User: A histidine on one helix of my target sits among several side chains of a nanobody. The target is nucleoside 2-deoxyribosyltransferase from Calditrichota.

Target sequence: MLDEAKKMPLAYLAGAMEHAPDRGAAWRAEMAAFLTHELGHRVFNPCVEELNILRPEERAQLSAWKRSDLPRFREAVRKLIHTDLNTLLNEVDYVVCLWDRHVLRGGGTHGELTMAHYHGIPVYLVAGMPIPEISSWILGCTTEVFTDFGELKAYLRERYR

Starting nanobody: QVQLVESGGGMVQPGGSLRLSCAASGFDVRDNYLSWVRRAPGKGPEWVSVITNERGITSYADSVEGRFTISRDNAKNTLYLQMNSLKPEDTALYYCARLPLERFRIKTYWGQGTQVTVSS

Structure prediction before any mutation:
Amino acid sequence: MLDEAKKMPLAYLAGAMEHAPDRGAAWRAEMAAFLTHELGHRVFNPCVEELNILRPEERAQLSAWKRSDLPRFREAVRKLIHTDLNTLLNEVDYVVCLWDRHVLRGGGTHGELTMAHYHGIPVYLVAGMPIPEISSWILGCTTEVFTDFGELKAYLRERYR
Amino acid sequence: QVQLVESGGGMVQPGGSLRLSCAASGFDVRDNYLSWVRRAPGKGPEWVSVITNERGITSYADSVEGRFTISRDNAKNTLYLQMNSLKPEDTALYYCARLPLERFRIKTYWGQGTQVTVSS
């Protein structure tokens, strides 16, 4: 029997949410299923974690509060920020990031990649836009860059054999 | 207690169709990410398809996209996989699985599987 004390890696799925058409749910669901079922890894999926952190009424009201009740908006969003960053910095073994044009409208993914890199957490980036158009700062935060999810999956299968 | 029971497998000729079912108990299928996974002879687990919770967004492995459809019936608490245009390489033991959503509880729940055999 293999050593059961070996800790299974925890992956953080970074990318656009607010400005992505489906909040980035489809690629995250696919990646979470791949990592879990084929590699046995644990997954921090922000699309799922938001449901556990915010109450349904908070989720329903965020857009309205952003417009008209910034203190309430900030209070709710800080729950997400604190949970996500605490998990990233204290529990996550690597980041998987989809970097497409939708992330350019937000700031959360920029911050997460910067924090991950600064704290020595590997960042595996899938380029959803031409690599030369991705910010120098962001490319500097990456450990490896891939042109599609197929390349990333192949890399992870080899790395975690 | 969480339980998943697959059914609907069998032997079918290439080009045929099958519909797999996964009866769930101990949790609500509408509140969970659910997957189909297959294990072909001599191979490790291969993810096939996933459906998300409330919004029901679906995704498929490249090898089955366009041929397989994942769905669920919340009233019957049951997950389905409609498999069309079956090929010999689809031969495998098919499992349904509940993808763990809580980071501290990382146990994936599996059924016992249902065998699909595609041969002439």
């Amino acid at each position: 029997m293999l050593d059961e004390a070996k800790k299974m890696p925890l992956a953080y799925l970074a990318g656009a949410m607010e400005h992505a058409p489906d909040r980035g749910a489809a690629w995250r669901a696919e990646m979470a299923a791949f990592l879990t079922h084929e590699l046995g890894h644990r997954v921090f999926n922000p699309c799922v974690e938001e449901l556990n952190i915010l109450r349904p009424e908070e989720r329903a009201q965020l857009s309205a509060w952003k417009r008209s009740d910034l203190p309430r908006f900030r209070e709710a969003v800080r729950k997400l920020i604190h949970t996500d960053l605490n998990t990233l910095l204290n529990e996550v073994d690597y980041v998987v990031c989809l970097w497409d044009r939708h992330v350019l409208r937000g700031g959360g993914t920029h911050g997460e990649l910067t924090m991950a890199h600064y704290h020595g957490i590997p960042v595996y980036l899938v380029a959803g836009m031409p690599i030369p158009e991705i910010s120098s700062w962001i490319l500097g935060c990456t450990t490896e860059v891939f042109t599609d999810f197929g390349e990333l999956k192949a890399y992870l299968r080899e790395r975690y054999r | 207690q969480v339980q998943l029971v697959e059914s609907g497998g069998g032997m079918v000729q290439p080009g045929g169709s099958l519909r797999l079912s996964c009866a769930a108990s101990g949790f609500d299928v509408r509140d969970n990410y659910l997957s189909w996974v297959r294990r072909a002879p001599g191979k490790g687990p291969e993810w096939v398809s996933v459906i998300t919770n409330e919004r029901g967004i679906t995704s498929y492995a490249d090898s089955v996209e366009g041929r397989f459809t994942i769905s669920r019936d919340n009233a019957k608490n049951t997950l389905y996989l409609q498999m069309n245009s079956l090929k010999p390489e689809d031969t495998a033991l098919y499992y349904c699985a509940r993808l763990p959503l809580e980071r501290f509880r990382i146990k994936t729940y599996w059924g016992q599987g249902t065998q699909v055999t595609v041969s002439s």

How do they meet?

Advisor: That histidine is target H37, surrounded by binder S35, V37, L99 and W110, numbering sequentially along each chain. All structures and effects on binding here are computed, not measured, and may be mistaken.

User: Each mutant builds on the incumbent, the best design so far, and every change is in the binder. What about L to N at position 99 with T to N at position 108?

Advisor: In CDR3, L99 rests against target A32, A33, T36 and H37, while T108 grazes the last two. Predicted affinity falls sharply, and no reliable binding pose emerges. Losing leucine's nonpolar contact is a plausible cause, though the two changes are not separated.

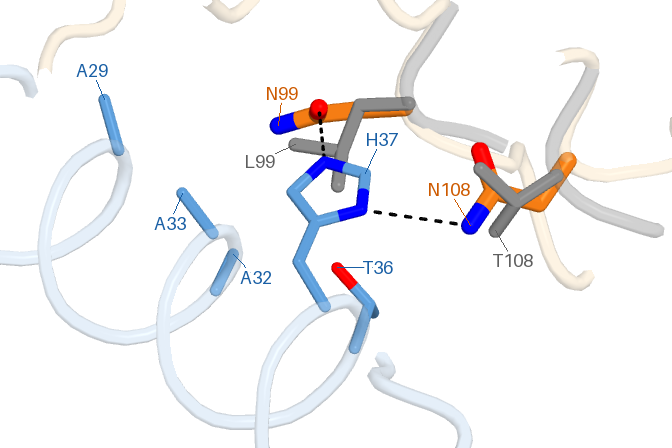
L to N at position 99 and T to N at position 108, with old side chains gray, new ones orange, and target A29, A32, A33, T36 and H37 blue. Here and below, any dashes link polar atoms that lie close in one sampled model; a bond that most other predictions lack is treated as absent in the text.

User: And V to N at position 50 with L to S at position 99?

Advisor: V50 in CDR2 covers target A29 and A33, beside the stretch under binder L99. There is a large decrease in predicted affinity, and the mutant cannot be placed with confidence. Both polar replacements probably suit the target's alanine methyl groups poorly.

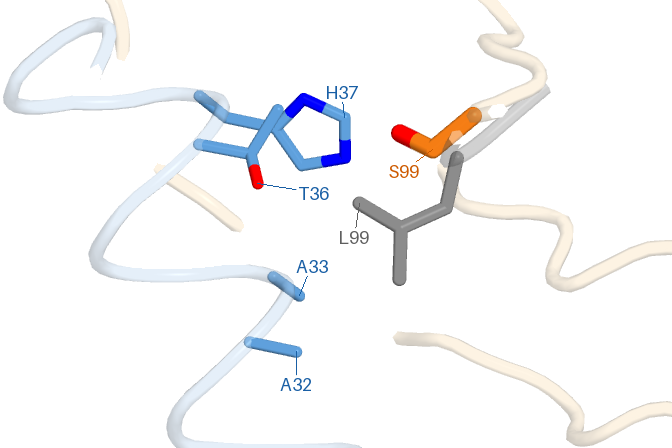
L to S at position 99, overlaid on the earlier pose beside target A32, A33, T36 and H37.

User: What does S to G at position 35 do?

Advisor: This CDR1 serine touches target H37 and hydrogen bonds to it. Predicted affinity falls steeply, leaving no dependable pose. Glycine has no hydroxyl to make that bond, and its flexibility may also loosen the binder's backbone.

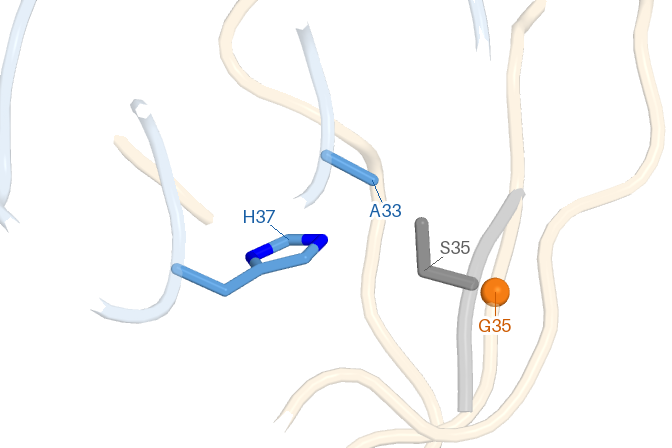
S to G at position 35, overlaid on the earlier pose beside target A33 and H37.

User: How about R to Y at position 103?

Advisor: R103 in CDR3 lies against target F44. Predicted affinity rises, and this mutant becomes the incumbent. The tyrosine contacts target L10, F44, T87 and E91, with a hydrogen bond to E91 and a backbone hydrogen bond to E49, while binder P100 loses contact with target T36. A ring tipped with a hydroxyl seems well suited to a nonpolar patch with an acidic edge.

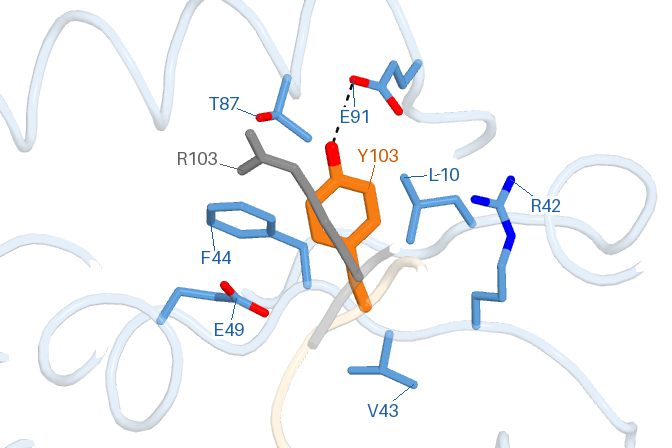
R to Y at position 103, with target L10, F44, E49, T87 and E91.

User: Take S to F at position 35 with F to M at position 104.

Advisor: S35 bonds to target H37, whereas F104 has no lasting target contact. Predicted affinity decreases greatly, and the binding geometry becomes uncertain. Phenylalanine at 35 cannot make serine's bond and may crowd the histidine, although the methionine could contribute too.

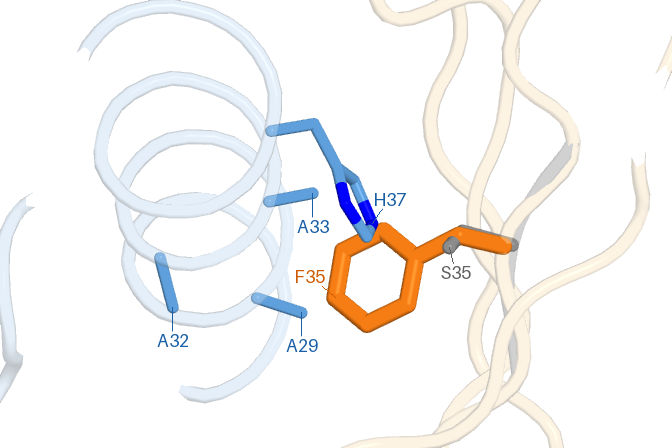
S to F at position 35, overlaid on the earlier pose near target A29, A32, A33 and H37.

User: And F to Y at position 104 alone?

Advisor: The phenylalanine has no steady partner on the target. Predicted affinity is essentially unchanged, so the incumbent stays. Tyrosine finds no steady partner either, which likely explains the indifference.

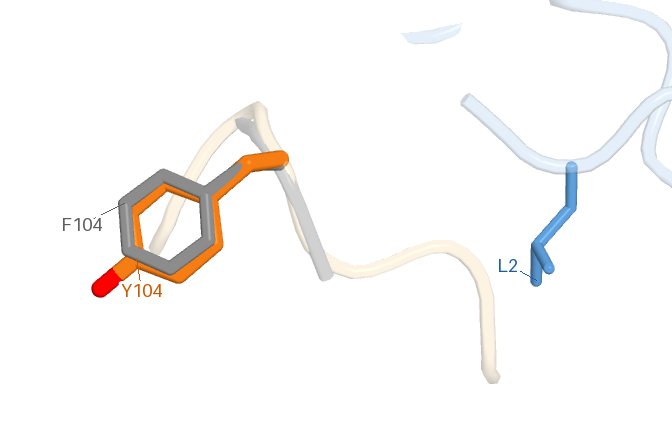
F to Y at position 104, with target L2.

User: What happens with V to W at position 50 and R to N at position 55?

Advisor: V50 sits on target A29 and A33, and R55 only brushes target P21 and D22. The pair brings a steep fall in predicted affinity, with no convincing pose. Tryptophan is hydrophobic but may be too large for valine's space; its effect is not isolated here.

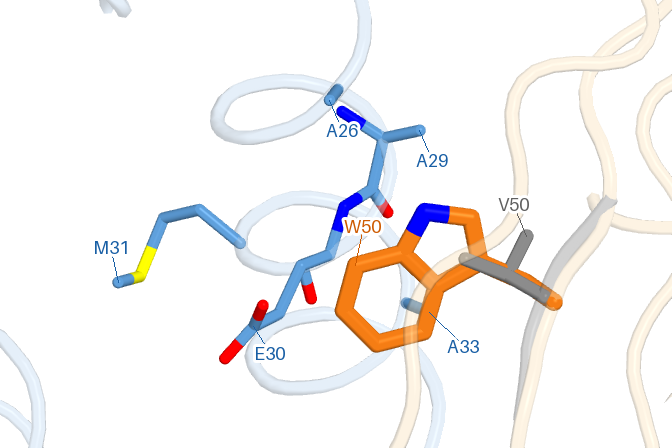
V to W at position 50, overlaid on the earlier pose near target A29, E30 and A33.

User: Consider S to R at position 59 with L to T at position 101.

Advisor: S59 touches and hydrogen bonds to target E30. L101 contacts target V48 and has a backbone hydrogen bond to target N52. Predicted affinity increases, and both changes join the incumbent. R59 lies along target A26 and E30, forming a salt bridge with the glutamate. T101 keeps the backbone bond but gives up target V48, and binder Y103 gains contact with target E49. Arginine's reach and charge may explain the gain, but neither change is tested alone.

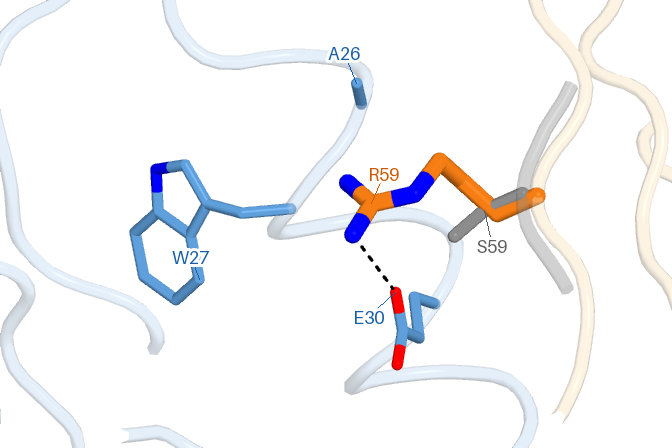
S to R at position 59, with target A26, W27 and E30.

User: What of A to G at position 97 with Y to D at position 103?

Advisor: A97 skims target H37, while Y103 spans target L10, F44, E49, T87 and E91. Predicted affinity falls a long way. G97 still skims the histidine, and D103 retains only the backbone bond to target E49, whose negative charge is now near its own. Contacts shift elsewhere too: binder P45 and W47 gain target E38 and F34 respectively, while binder T101 loses its bond to target N52. The missing ring and charge repulsion are the likeliest causes, though the glycine may play a part.

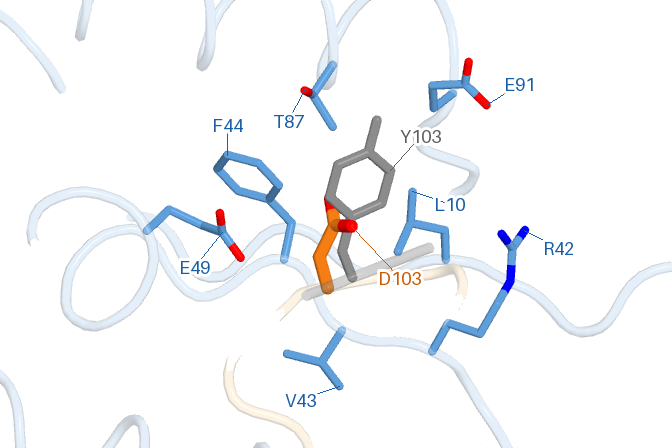
Y to D at position 103, with target L10, F44, E49, T87 and E91.

User: How does T to L at position 52 fare?

Advisor: T52 in CDR2 hardly reaches target A29. Predicted affinity decreases sharply. Yet leucine contacts target A25 and A29, and binder L99 picks up target A32, so the contacts do not explain the loss.

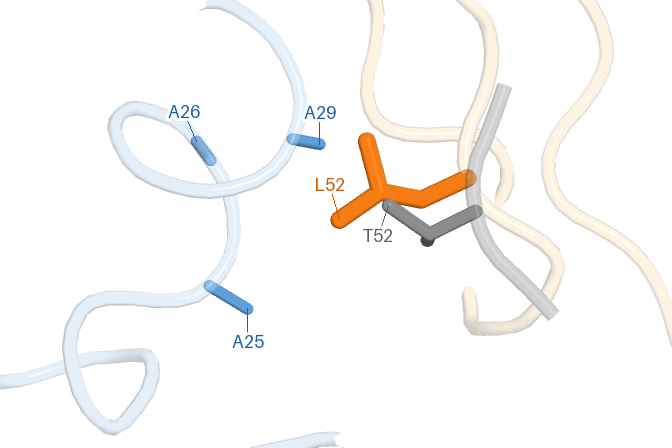
T to L at position 52, with target A25, A26 and A29.

User: And I to T at position 57 with I to L at position 106?

Advisor: In the incumbent, I57 leans on target A26 and I106 on target A5. Predicted affinity decreases. T57 keeps the same partner, while L106 meets target R42 instead. Either threonine's smaller nonpolar surface or leucine's different branching could be responsible.

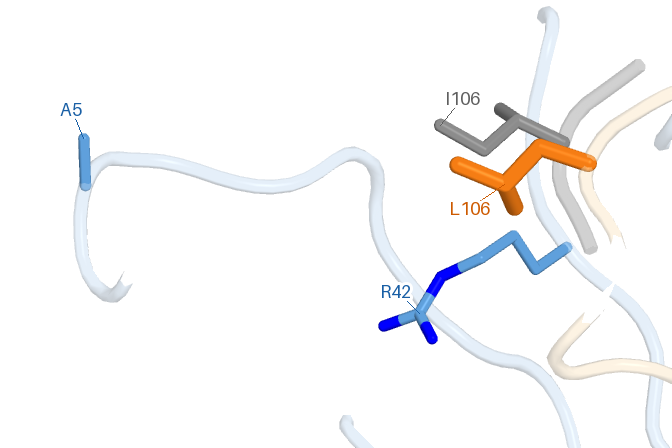
I to L at position 106, with target A5 and R42.

User: What about T to I at position 52?

Advisor: The threonine has just its glancing contact with target A29. Predicted affinity falls heavily. Like leucine, isoleucine reaches target A25 and A29, and binder L99 gains target A32. The contacts again give no explanation, but the two mutants suggest that threonine's small size or hydroxyl matters.

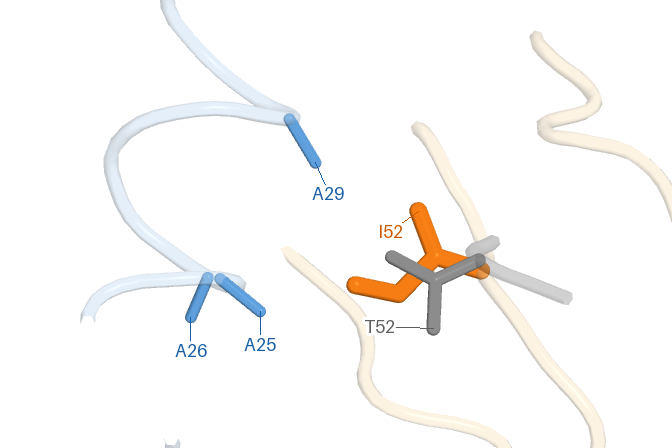
T to I at position 52, with target A25, A26 and A29.

User: Suppose the change is V to E at position 50.

Advisor: Valine covers target A29 and A33. A large fall in predicted affinity follows, with no trustworthy pose. Glutamate would probably bury a charge against those alanines, close to the acidic target E30.

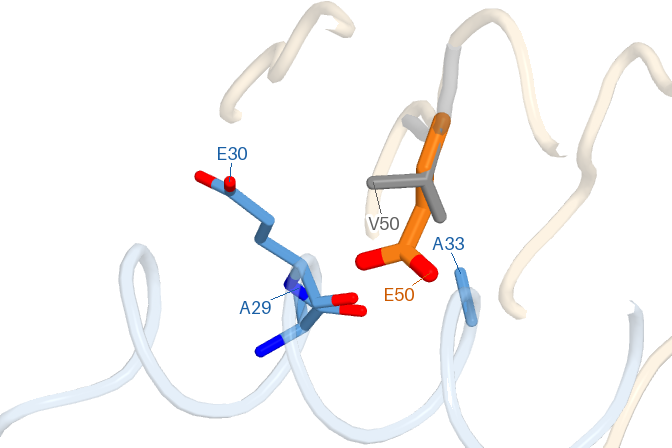
V to E at position 50, overlaid on the earlier pose beside target A29, E30 and A33.

User: And V to Y at position 50 with I to Y at position 106?

Advisor: V50 meets those same alanines, and I106 meets target A5. Predicted affinity decreases steeply, and the mutant has no well-defined placement. Crowding at 50 would agree with the tryptophan mutant, though both carry a second change.

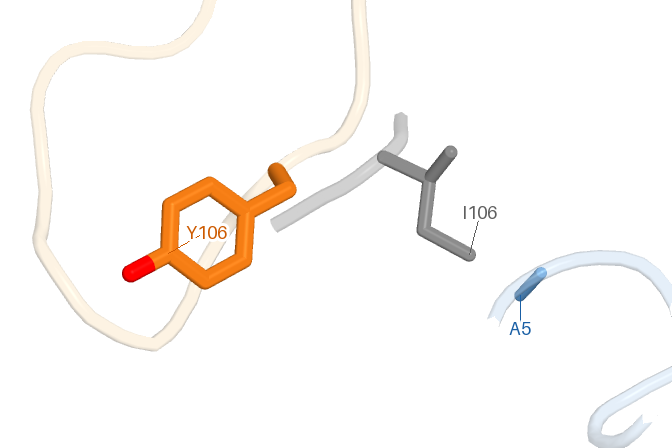
I to Y at position 106, overlaid on the earlier pose near target A5.

User: What comes of E to T at position 102 with I to P at position 106?

Advisor: E102 lightly touches target E49 and N52, and I106 rests on target A5. Predicted affinity rises, making this the new incumbent. T102 hydrogen bonds to target E49 and P106 lies against target R42, while binder Y103 loses its packing with E49 but keeps the backbone bond. Removing a negative charge near a glutamate may help, as may stiffening CDR3 with proline; their shares are unknown.

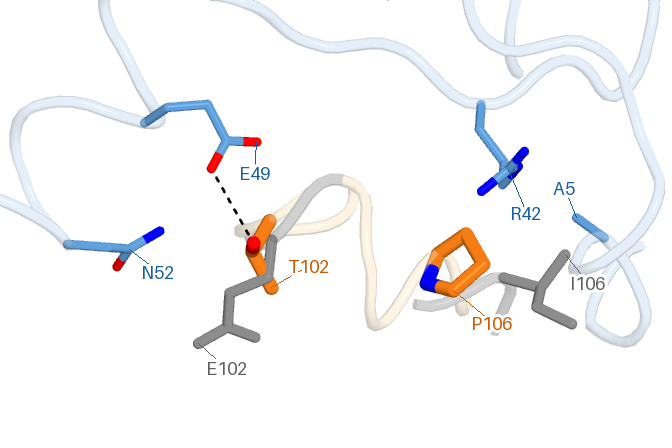
E to T at position 102 and I to P at position 106, with target A5, R42, E49 and N52.

User: How about I to T at position 57 with T to S at position 102?

Advisor: I57 contacts target A26, and T102 bonds to target E49. Predicted affinity holds about level, and the incumbent is kept. T57 preserves its contact, S102 only grazes target E49 and N52, and binder Y103 settles against E49 again. The hydrogen bond at 102 therefore looks dispensable. The result also hints that leucine at 106 drove the earlier loss alongside T57, although the backgrounds differ.

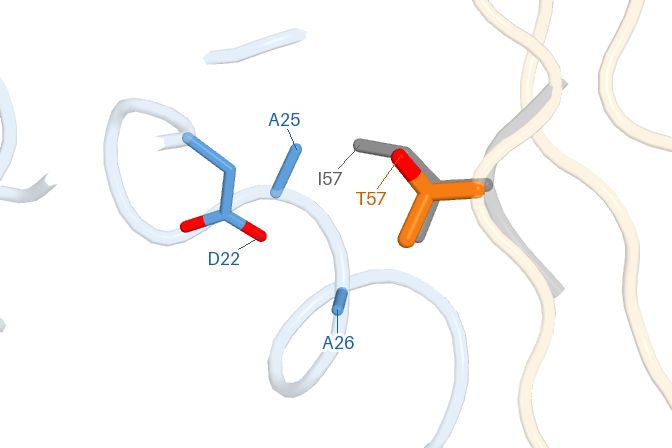
I to T at position 57, with target D22, A25 and A26.

User: Take V to S at position 50 with L to V at position 99.

Advisor: V50 covers target A29 and A33, and L99 covers target A33, T36 and H37. Predicted affinity falls greatly, with no reliable pose to inspect. Shrinking both side chains may leave the helix poorly covered.

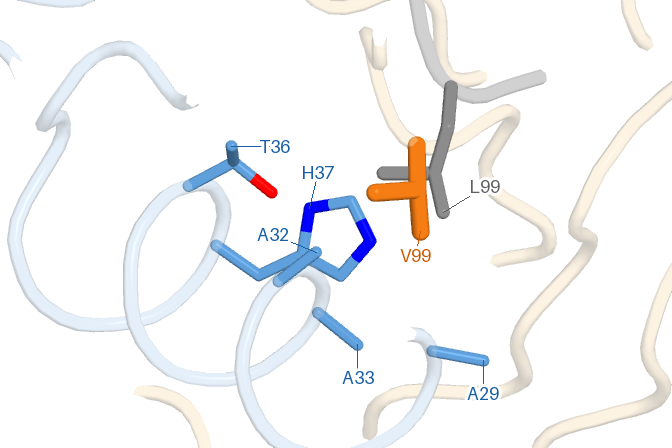
L to V at position 99, with target A29, A32, A33, T36 and H37.

User: And R to Y at position 59?

Advisor: The arginine runs along target A26 and E30. Predicted affinity decreases by a wide margin, and the pose is uncertain. Since both serine and arginine are accommodated here, a rigid, bulky ring may fit badly, beyond any cost of losing the charge.

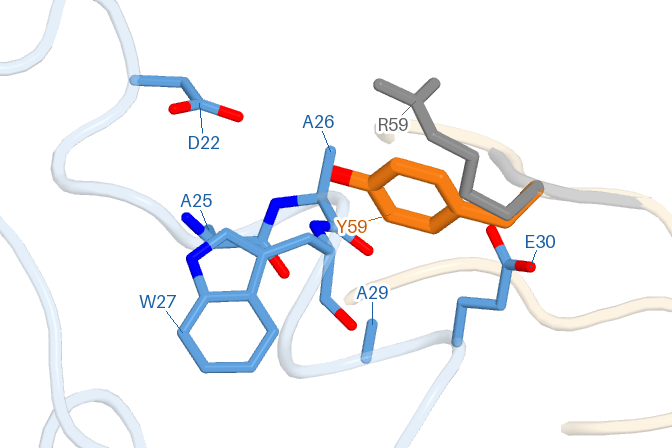
R to Y at position 59, overlaid on the earlier pose near target A26, W27, A29 and E30.

User: Which design ranks highest overall?

Advisor: The incumbent, with predicted affinity far above the start and a confidently modelled interface. It carries R to Y at position 103, S to R at position 59, L to T at position 101, E to T at position 102 and I to P at position 106.

Its sequence: QVQLVESGGGMVQPGGSLRLSCAASGFDVRDNYLSWVRRAPGKGPEWVSVITNERGITRYADSVEGRFTISRDNAKNTLYLQMNSLKPEDTALYYCARLPTTYFRPKTYWGQGTQVTVSS

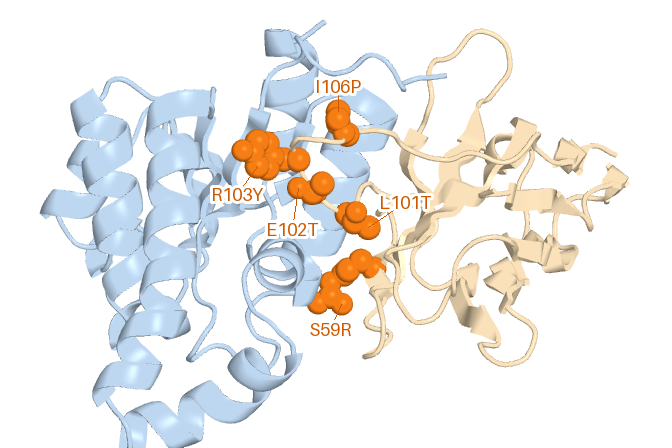
The whole final complex, with the target pale blue, the binder pale orange and side chains that differ from the start as orange spheres.

User: What does this target want from a binder?

Advisor: The predictions favor a close fit along the helix bearing target H37. Binder S35 supplies a small hydrogen bonding side chain for that histidine, with framework V37, P45, W47 and W110 around it. Aliphatic V50 and L99 on the binder cover the neighboring alanines.

Further out, they favor tyrosine at binder 103, the only change shown to raise predicted affinity alone, where it meets target L10, F44 and E91. A long, positive side chain at 59 near target E30, a small neutral one at 102 near target E49, threonine at 101 and proline at 106 are favored as parts of pairs.

They disfavor glycine at 35, glutamate at 50, larger aliphatic residues at 52 and tyrosine at 59. Paired changes also argue against rings at 35 or 50, polar or smaller residues at 50 and 99, and aspartate at 103. Along this helix, predicted affinity appears to depend more on matching size and polarity than on adding contact.